# A nanobody against the strand edge of a DUF424 protein

A leucine on one of the target's strands is the landmark of this site, with both CDR2 and CDR3 of the starting nanobody resting against it. The target is a DUF424 family protein from a Candidatus Woesearchaeota archaeon.

Target sequence: MFYYKIHESHAGYLIAACDKSICGKTLKSKGLEFHVNPRFYKDKTASPTQMKKLLQIASSANLIGKDVVQLAVDLGLIDKENVIKIQGIPHAQVVVVQL

Starting nanobody: EVQLQASGGGLVQAGGSLRLSCAASGRTFGISAMAWFRQAPGKEREFVTAIAWNPDVTSYTDSVKGRFTISRDNAKNTVYLEMNSLKPEDTAVYYCATTTNSNYYAWNRPDVYDYWGQGTQVTVSS

Co-folded model of the target and the binder:
Amino acid sequence: MFYYKIHESHAGYLIAACDKSICGKTLKSKGLEFHVNPRFYKDKTASPTQMKKLLQIASSANLIGKDVVQLAVDLGLIDKENVIKIQGIPHAQVVVVQL
Amino acid sequence: EVQLQASGGGLVQAGGSLRLSCAASGRTFGISAMAWFRQAPGKEREFVTAIAWNPDVTSYTDSVKGRFTISRDNAKNTVYLEMNSLKPEDTAVYYCATTTNSNYYAWNRPDVYDYWGQGTQVTVSS
């Protein structure tokens, strides 16, 4: 299960989504600190099925977590080269719908 | 096409504090991170800290951890650097820069930054 929040910007809608289990944690790796901030990631919840639908219609996405990133990889929305790991946790920033 | 204006430098005694600001204007969409670099006389420009568009993602060089804090205000397209417990070795011109590179681990490399500010002098006396 996932948390997500929709952010409106001048470039369209961004979906920020994370695995529920890591929301609120701070991940640290190689001088980098990544806070999985509930104010950025947590507004609503989504099942895997609901998250697939959201990612297919979003303009872009910011994803943190093993399961949410894998779901986007399975959908073909992410090049593996754009996935980084922070404290072993996958993170990806993607453009989901582009024209 | 991005203009960066750094300010807030000055002269301060060792142990003191300063707050730097870097305001971005122009075509700022697509910026992935804003960073501070510094250059002391006769030395190479070195990475200090960076913050992603998402302000909860930061990176610091080891020598400033615990003393410097980067933050940003997205509504103002401005990044702040709070510098505490300043040491004479922090003396340098501080430059802010922006990149569209989304690989957080590349942010310590000057060559990934597209736009640079003029810099602001920080001098720490002993």

Structures and outcomes are computed, not measured, with each effect inferred by comparing predicted interfaces. Numbering is sequential along each chain. Every candidate is made from the best design so far, the incumbent, and judged against it.

The landmark is target Leu32. The binder's CDR2 pairs backbone to backbone with that strand at Glu33 and Glu33's near neighbour His35, while CDR3 covers a hydrophobic patch of target Leu32, Phe34, Ile84 and Ile86.

## The CDR3 tyrosines and the CDR2 strand

The first candidate changes Tyr104 to Leu and Tyr105 to Asn in CDR3, and predicted binding is impaired. Tyr104 covers the patch and hydrogen-bonds to target His91 and Gln93, while Tyr105 bonds to target Ser29 and the Lys85 backbone. Smaller side chains probably cannot span these distances. The variant has no reliable placement, so its contacts are unknown.

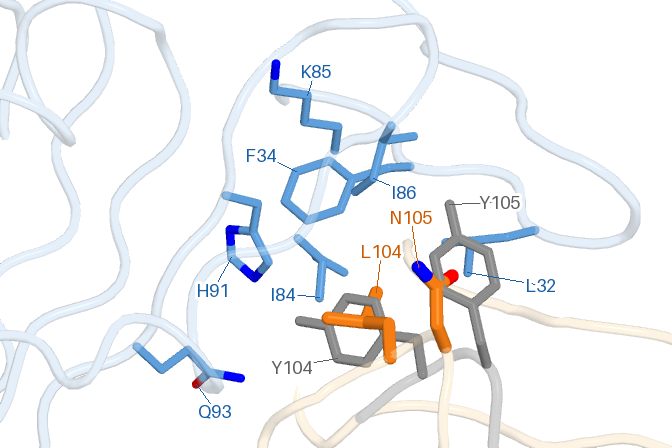
Tyr104 to Leu and Tyr105 to Asn, with old side chains gray, new ones orange, and target residues including Leu32, Ile84 and His91 blue. These views use one predicted model apiece and draw its polar contacts as dashes; some don't hold up in repeat predictions, and the text doesn't count them.

Asp56 to Thr and Ser59 to His in CDR2, together with Tyr104 to Leu, hinder modelled binding. Asp56 hydrogen-bonds to target Asn37, and Ser59 touches Leu32. Losing both a carboxylate and a ring is plausibly costly, but the docking is too uncertain to apportion blame.

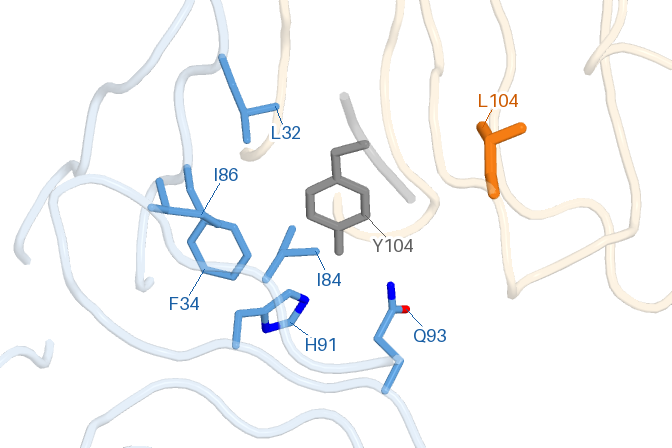
Tyr104 to Leu, overlaid on the incumbent's pose, by target Leu32, Phe34 and Ile86.

With Thr58 to Ile in CDR2 and Trp107 to Gln in CDR3, predicted engagement wanes. Thr58 pairs with target Glu33 through its backbone, which isoleucine could also do, and Trp107 has no lasting target contact. The contacts do not explain why the pose becomes uncertain.

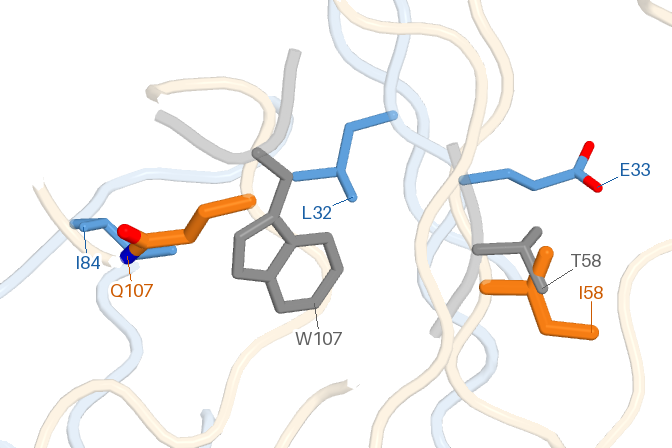
Thr58 to Ile and Trp107 to Gln, with target Leu32, Glu33 and Ile84.

Under Asn54 to Gln and Ser59 to Asn in CDR2, plus Tyr105 to Gly, computed binding is impaired. Asn54 only grazes target Phe40 and Tyr41. Glycine removes the ring lying against target Lys30, Leu32 and Ile84, the likeliest cost, although no dependable pose confirms it.

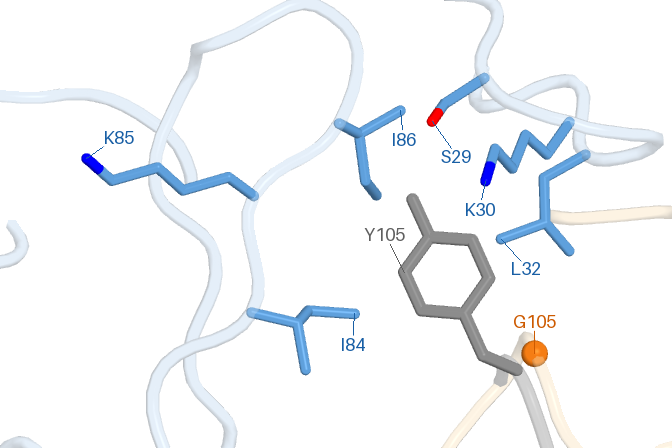
Tyr105 to Gly beside target Ser29, Lys30, Leu32 and Ile84.

Tyr104 to Arg with Tyr105 to Phe is predicted to hinder binding. Arginine would bring a charge onto the hydrophobic patch, and phenylalanine lacks the hydroxyl for side-chain hydrogen bonding. Either could explain why the complex does not settle.

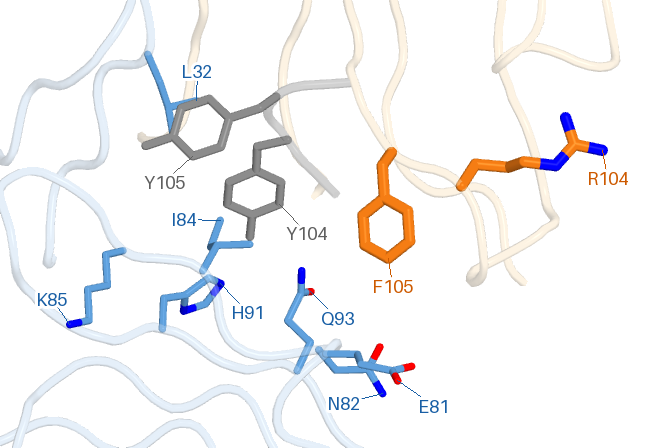
Tyr104 to Arg and Tyr105 to Phe, overlaid on the incumbent's pose, near target Leu32, Ile84 and Lys85.

Modelled engagement wanes with Phe29 to Asp in CDR1 and Val57 to Phe in CDR2. Binder Phe29 leans on target His10, and Val57 fits against target Leu32 and Phe34. The placement is unresolved, but one substitution gives up a ring contact and the other may crowd the strand.

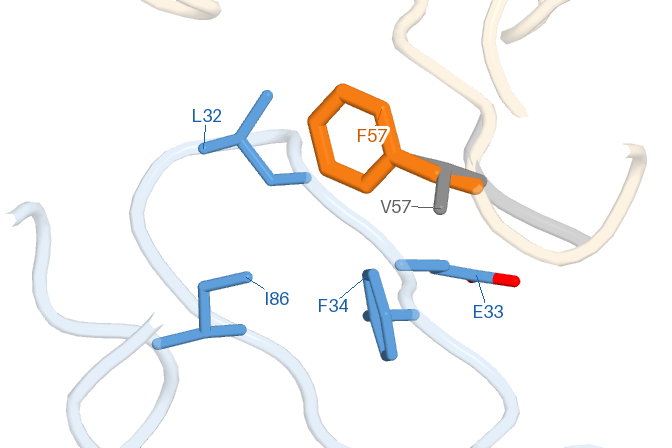
Val57 to Phe with target Leu32, Glu33 and Phe34.

Predicted binding under Thr58 to Pro and Tyr104 to Phe is impaired, with no trustworthy pose. Proline has no backbone amide hydrogen and would be expected to disrupt pairing with target Glu33. Phenylalanine keeps the ring at 104 but drops its hydroxyl, an effect this pair cannot isolate.

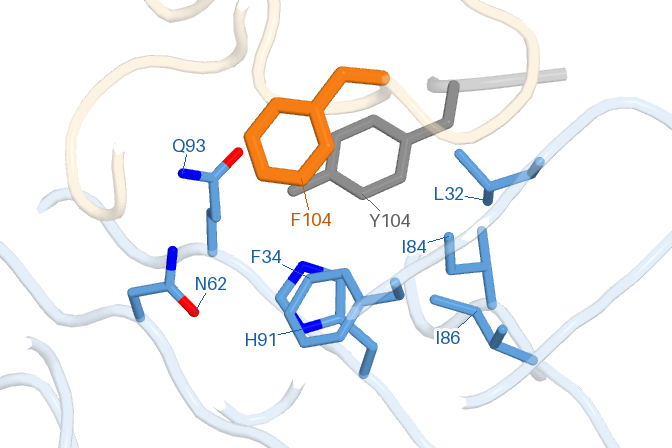
Tyr104 to Phe among target Leu32, Phe34, Ile86 and His91.

Val57 to Tyr, Thr58 to Met and Ser59 to Asp together hinder computed binding. This stretch runs along target Leu32 to Phe34. The new contacts cannot be read, but tyrosine may be too bulky, and aspartate would put a charge beside Leu32 and near the acidic Glu33.

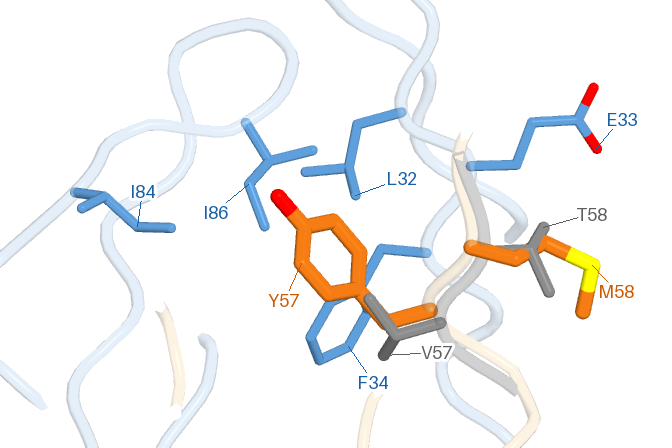
Val57 to Tyr and Thr58 to Met, overlaid on the incumbent's pose, along target Leu32, Glu33 and Phe34.

With Asn54 to Ser, and Asn103 to Phe and Tyr105 to Ser in CDR3, predicted engagement wanes and the docking is ambiguous. Both asparagines are marginal contacts, Asn103 just brushing target Ile84. Serine at 105 keeps a hydroxyl but probably lacks the reach to use it as tyrosine does.

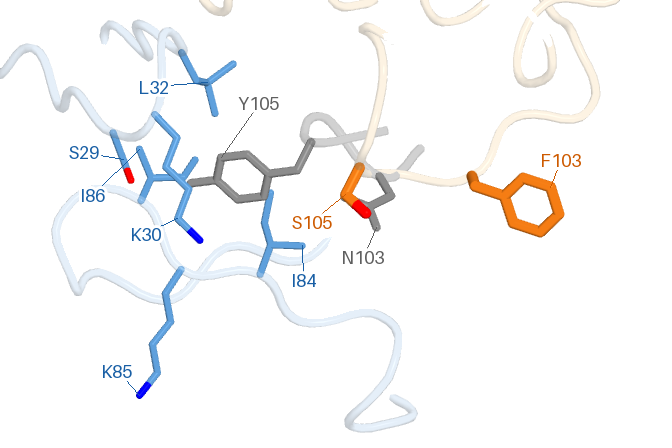
Tyr105 to Ser and Asn103 to Phe, overlaid on the incumbent's pose, near target Ser29, Leu32 and Ile84.

Modelled binding is impaired by Thr58 to Gln with Tyr104 to Arg. Glutamine could in principle keep the backbone bond to target Glu33, so suspicion falls on the charge over the hydrophobic patch. Without a credible pose, that remains an inference.

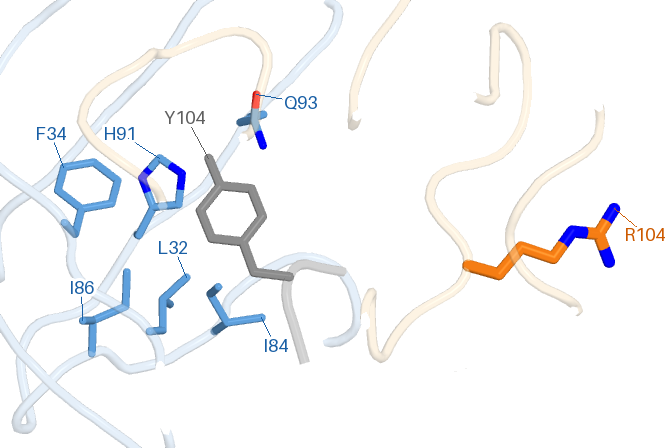
Tyr104 to Arg, overlaid on the incumbent's pose, against target Leu32, Phe34, Ile84 and Ile86.

Val57 to Tyr, Ser59 to Gln and Tyr105 to Trp are predicted to hinder binding. All three original side chains touch target Leu32, and every replacement is larger. Crowding is a reasonable guess for the ill-defined pose.

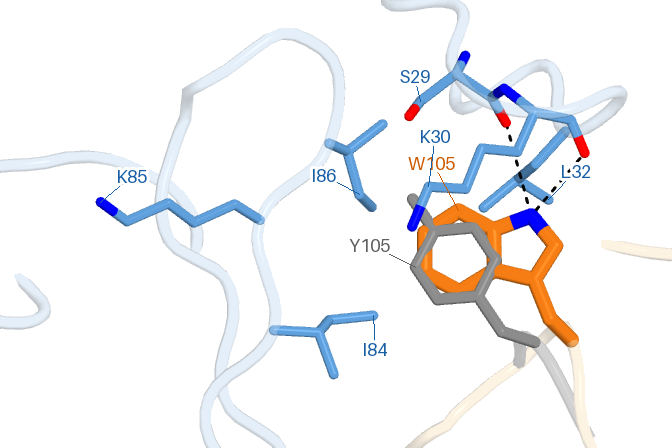
Tyr105 to Trp with target Lys30, Leu32, Ile84 and Lys85.

Computed engagement wanes for Val57 to Arg, with Ser102 to Thr and Tyr105 to Ile in CDR3. Ser102 only skims target Gln93. Arginine would put a long, charged chain against target Leu32 and Phe34, and isoleucine cannot make the tyrosine's side-chain hydrogen bonds. No clear arrangement emerges.

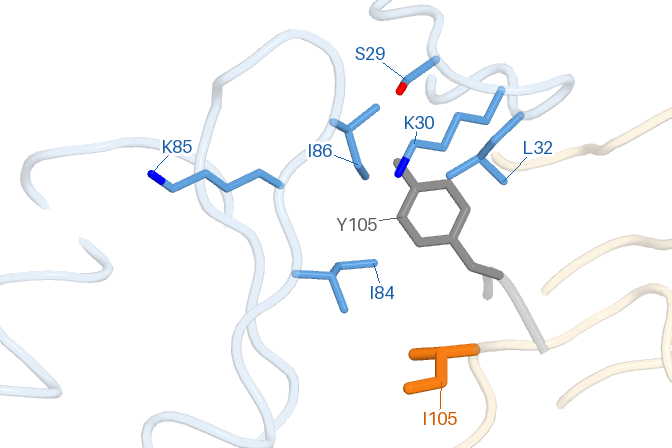
Tyr105 to Ile, overlaid on the incumbent's pose, by target Ser29, Leu32 and Lys85.

Under Ile31 to Leu in CDR1, with Asn101 to Ser and Tyr105 to Ile in CDR3, predicted binding is impaired. Neither Ile31 nor Asn101 holds a steady target contact. That points to the lost tyrosine, though the uncertain pose leaves room for effects on loop shape.

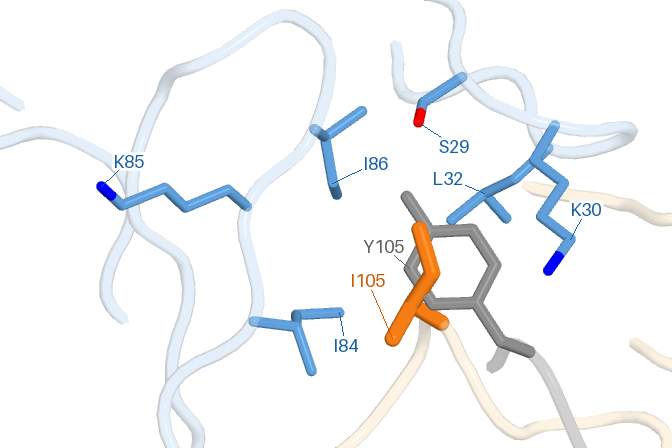
Tyr105 to Ile near target Lys30, Leu32 and Ile84.

Asp56 to Asn, Asn103 to Leu and Tyr104 to Thr hinder modelled binding and leave the placement in doubt. Asparagine could still hydrogen-bond to target Asn37, and leucine is chemically suited to Ile84. Threonine, however, seems too short to cover the patch as Tyr104 does.

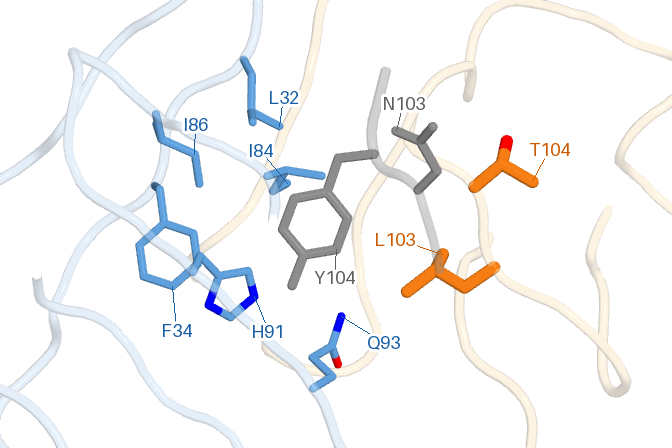
Tyr104 to Thr and Asn103 to Leu, overlaid on the incumbent's pose, by target Phe34, Ile84 and Ile86.

## CDR2 along target Leu32 to Phe40

With Pro55 to Tyr, Val57 to Ala and Ser59 to Arg, all in CDR2, predicted engagement intensifies, and this candidate becomes the incumbent. Pro55 had no steady contact, whereas Tyr55 lies against target Phe34, Phe40 and His91 and hydrogen-bonds to Gln93. Ala57 keeps Phe34 but releases Leu32, which Arg59 touches as the serine did.

Meanwhile binder Trp53 leaves Phe40, Asp56 stops resting on His35, and Tyr104 loses its bond to Gln93. The new ring probably outweighs these losses, perhaps with alanine making room, but no variant separates the three substitutions.

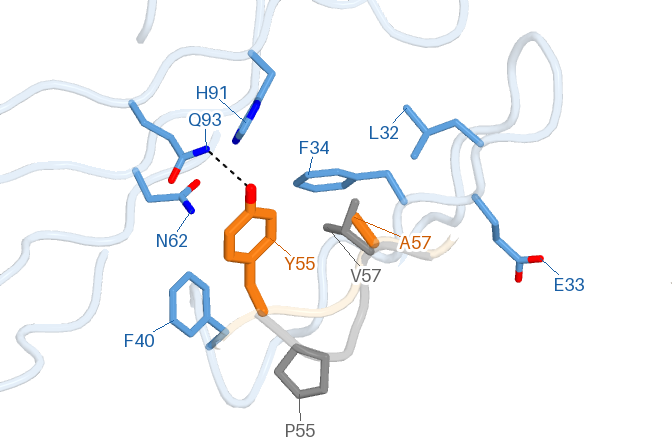
Pro55 to Tyr and Val57 to Ala with target Phe34, Phe40, His91 and Gln93.

Predicted binding under Ile31 to Leu and Thr58 to Phe is greatly improved, and both are carried forward. Leu31 still has no steady target contact. Phe58 retains the backbone bond to target Glu33 and adds side-chain contact with it, plausibly along the glutamate's aliphatic stem.

Binder Tyr105 also settles against Leu32, while framework Tyr60 loses its backbone bond to target Gly31 and Tyr104 its bond to His91. Phe58 is the more visible contributor, though the pair is tested only together.

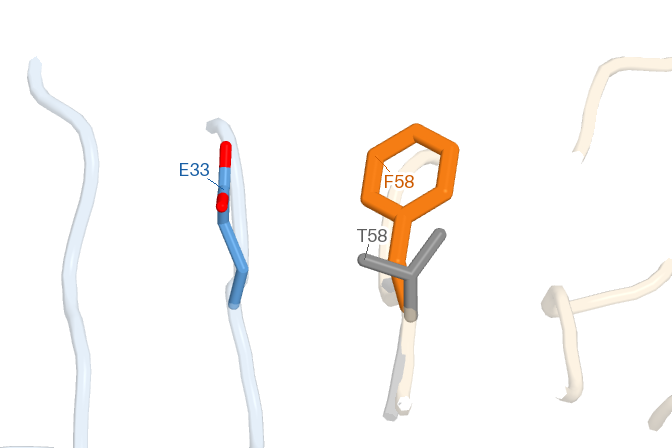
Thr58 to Phe beside target Glu33.

## The hydrophobic patch and the CDR2 turn

Ser32 to Ala in CDR1 with Tyr104 to Phe helps modelled binding, giving a new incumbent. Binder residue 32 stays clear of the target. Phe104 keeps target Leu32, Ile84, Ile86 and His91 and regains Phe34. Binder Tyr60 recovers its bond to Gly31, and Ser102 now meets Gln93.

The tyrosine's hydrogen bonds had already gone, so shedding an unpaired hydroxyl may suit this greasy surface. The earlier candidate with Phe104 differed in still starting from those bonds and in also carrying Pro58.

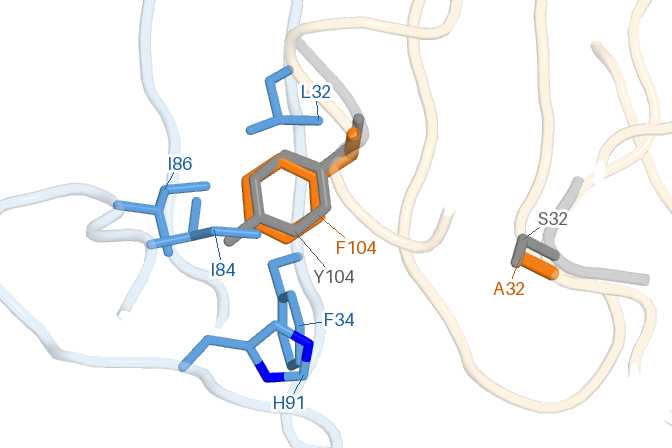
Tyr104 to Phe and Ser32 to Ala, with target Leu32, Phe34, Ile84 and Ile86.

With Tyr55 to Leu, Asp56 to Glu and Phe58 to Tyr, predicted engagement wanes sharply, and the incumbent stands. Leucine gives up the ring against target Phe34 and Phe40 and the bond to Gln93. Glutamate may overshoot Asn37, and Tyr58 adds a hydroxyl near Glu33. The pose is too uncertain to divide the cost.

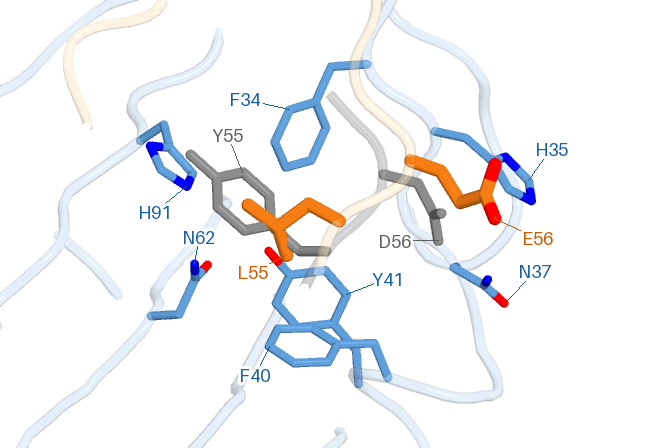
Tyr55 to Leu and Asp56 to Glu near target Phe34, His35, Asn37 and Phe40.

## The assembled interface

The best design carries Leu31, Ala32, Tyr55, Ala57, Phe58, Arg59 and Phe104. Its interface is confidently modelled, and its predicted binding is far better than the start's.

Final nanobody: EVQLQASGGGLVQAGGSLRLSCAASGRTFGLAAMAWFRQAPGKEREFVTAIAWNYDAFRYTDSVKGRFTISRDNAKNTVYLEMNSLKPEDTAVYYCATTTNSNFYAWNRPDVYDYWGQGTQVTVSS

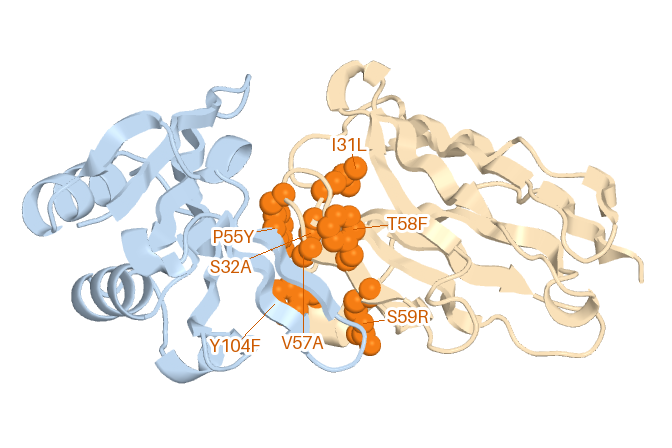
The final complex, with the target pale blue, the binder pale orange and side chains that differ from the start as orange spheres.

The predictions favor backbone pairing from binder 56, 58 and 60 to target His35, Glu33 and Gly31, flanked by aromatic rings. They favor tyrosine at 55 for target Phe34, Phe40 and Gln93, phenylalanine at 58 over Glu33, phenylalanine at 104 on the hydrophobic patch, and tyrosine at 105 for Leu32 and the Lys85 backbone. Aspartate at 56 suits target Asn37, a small residue suits 57, and arginine is accommodated at 59.

With the caution that every substitution was tested alongside others, the predictions argue against bulk at 57, proline at 58, non-aromatic side chains at 104, and replacing the tyrosine at 55 or 105.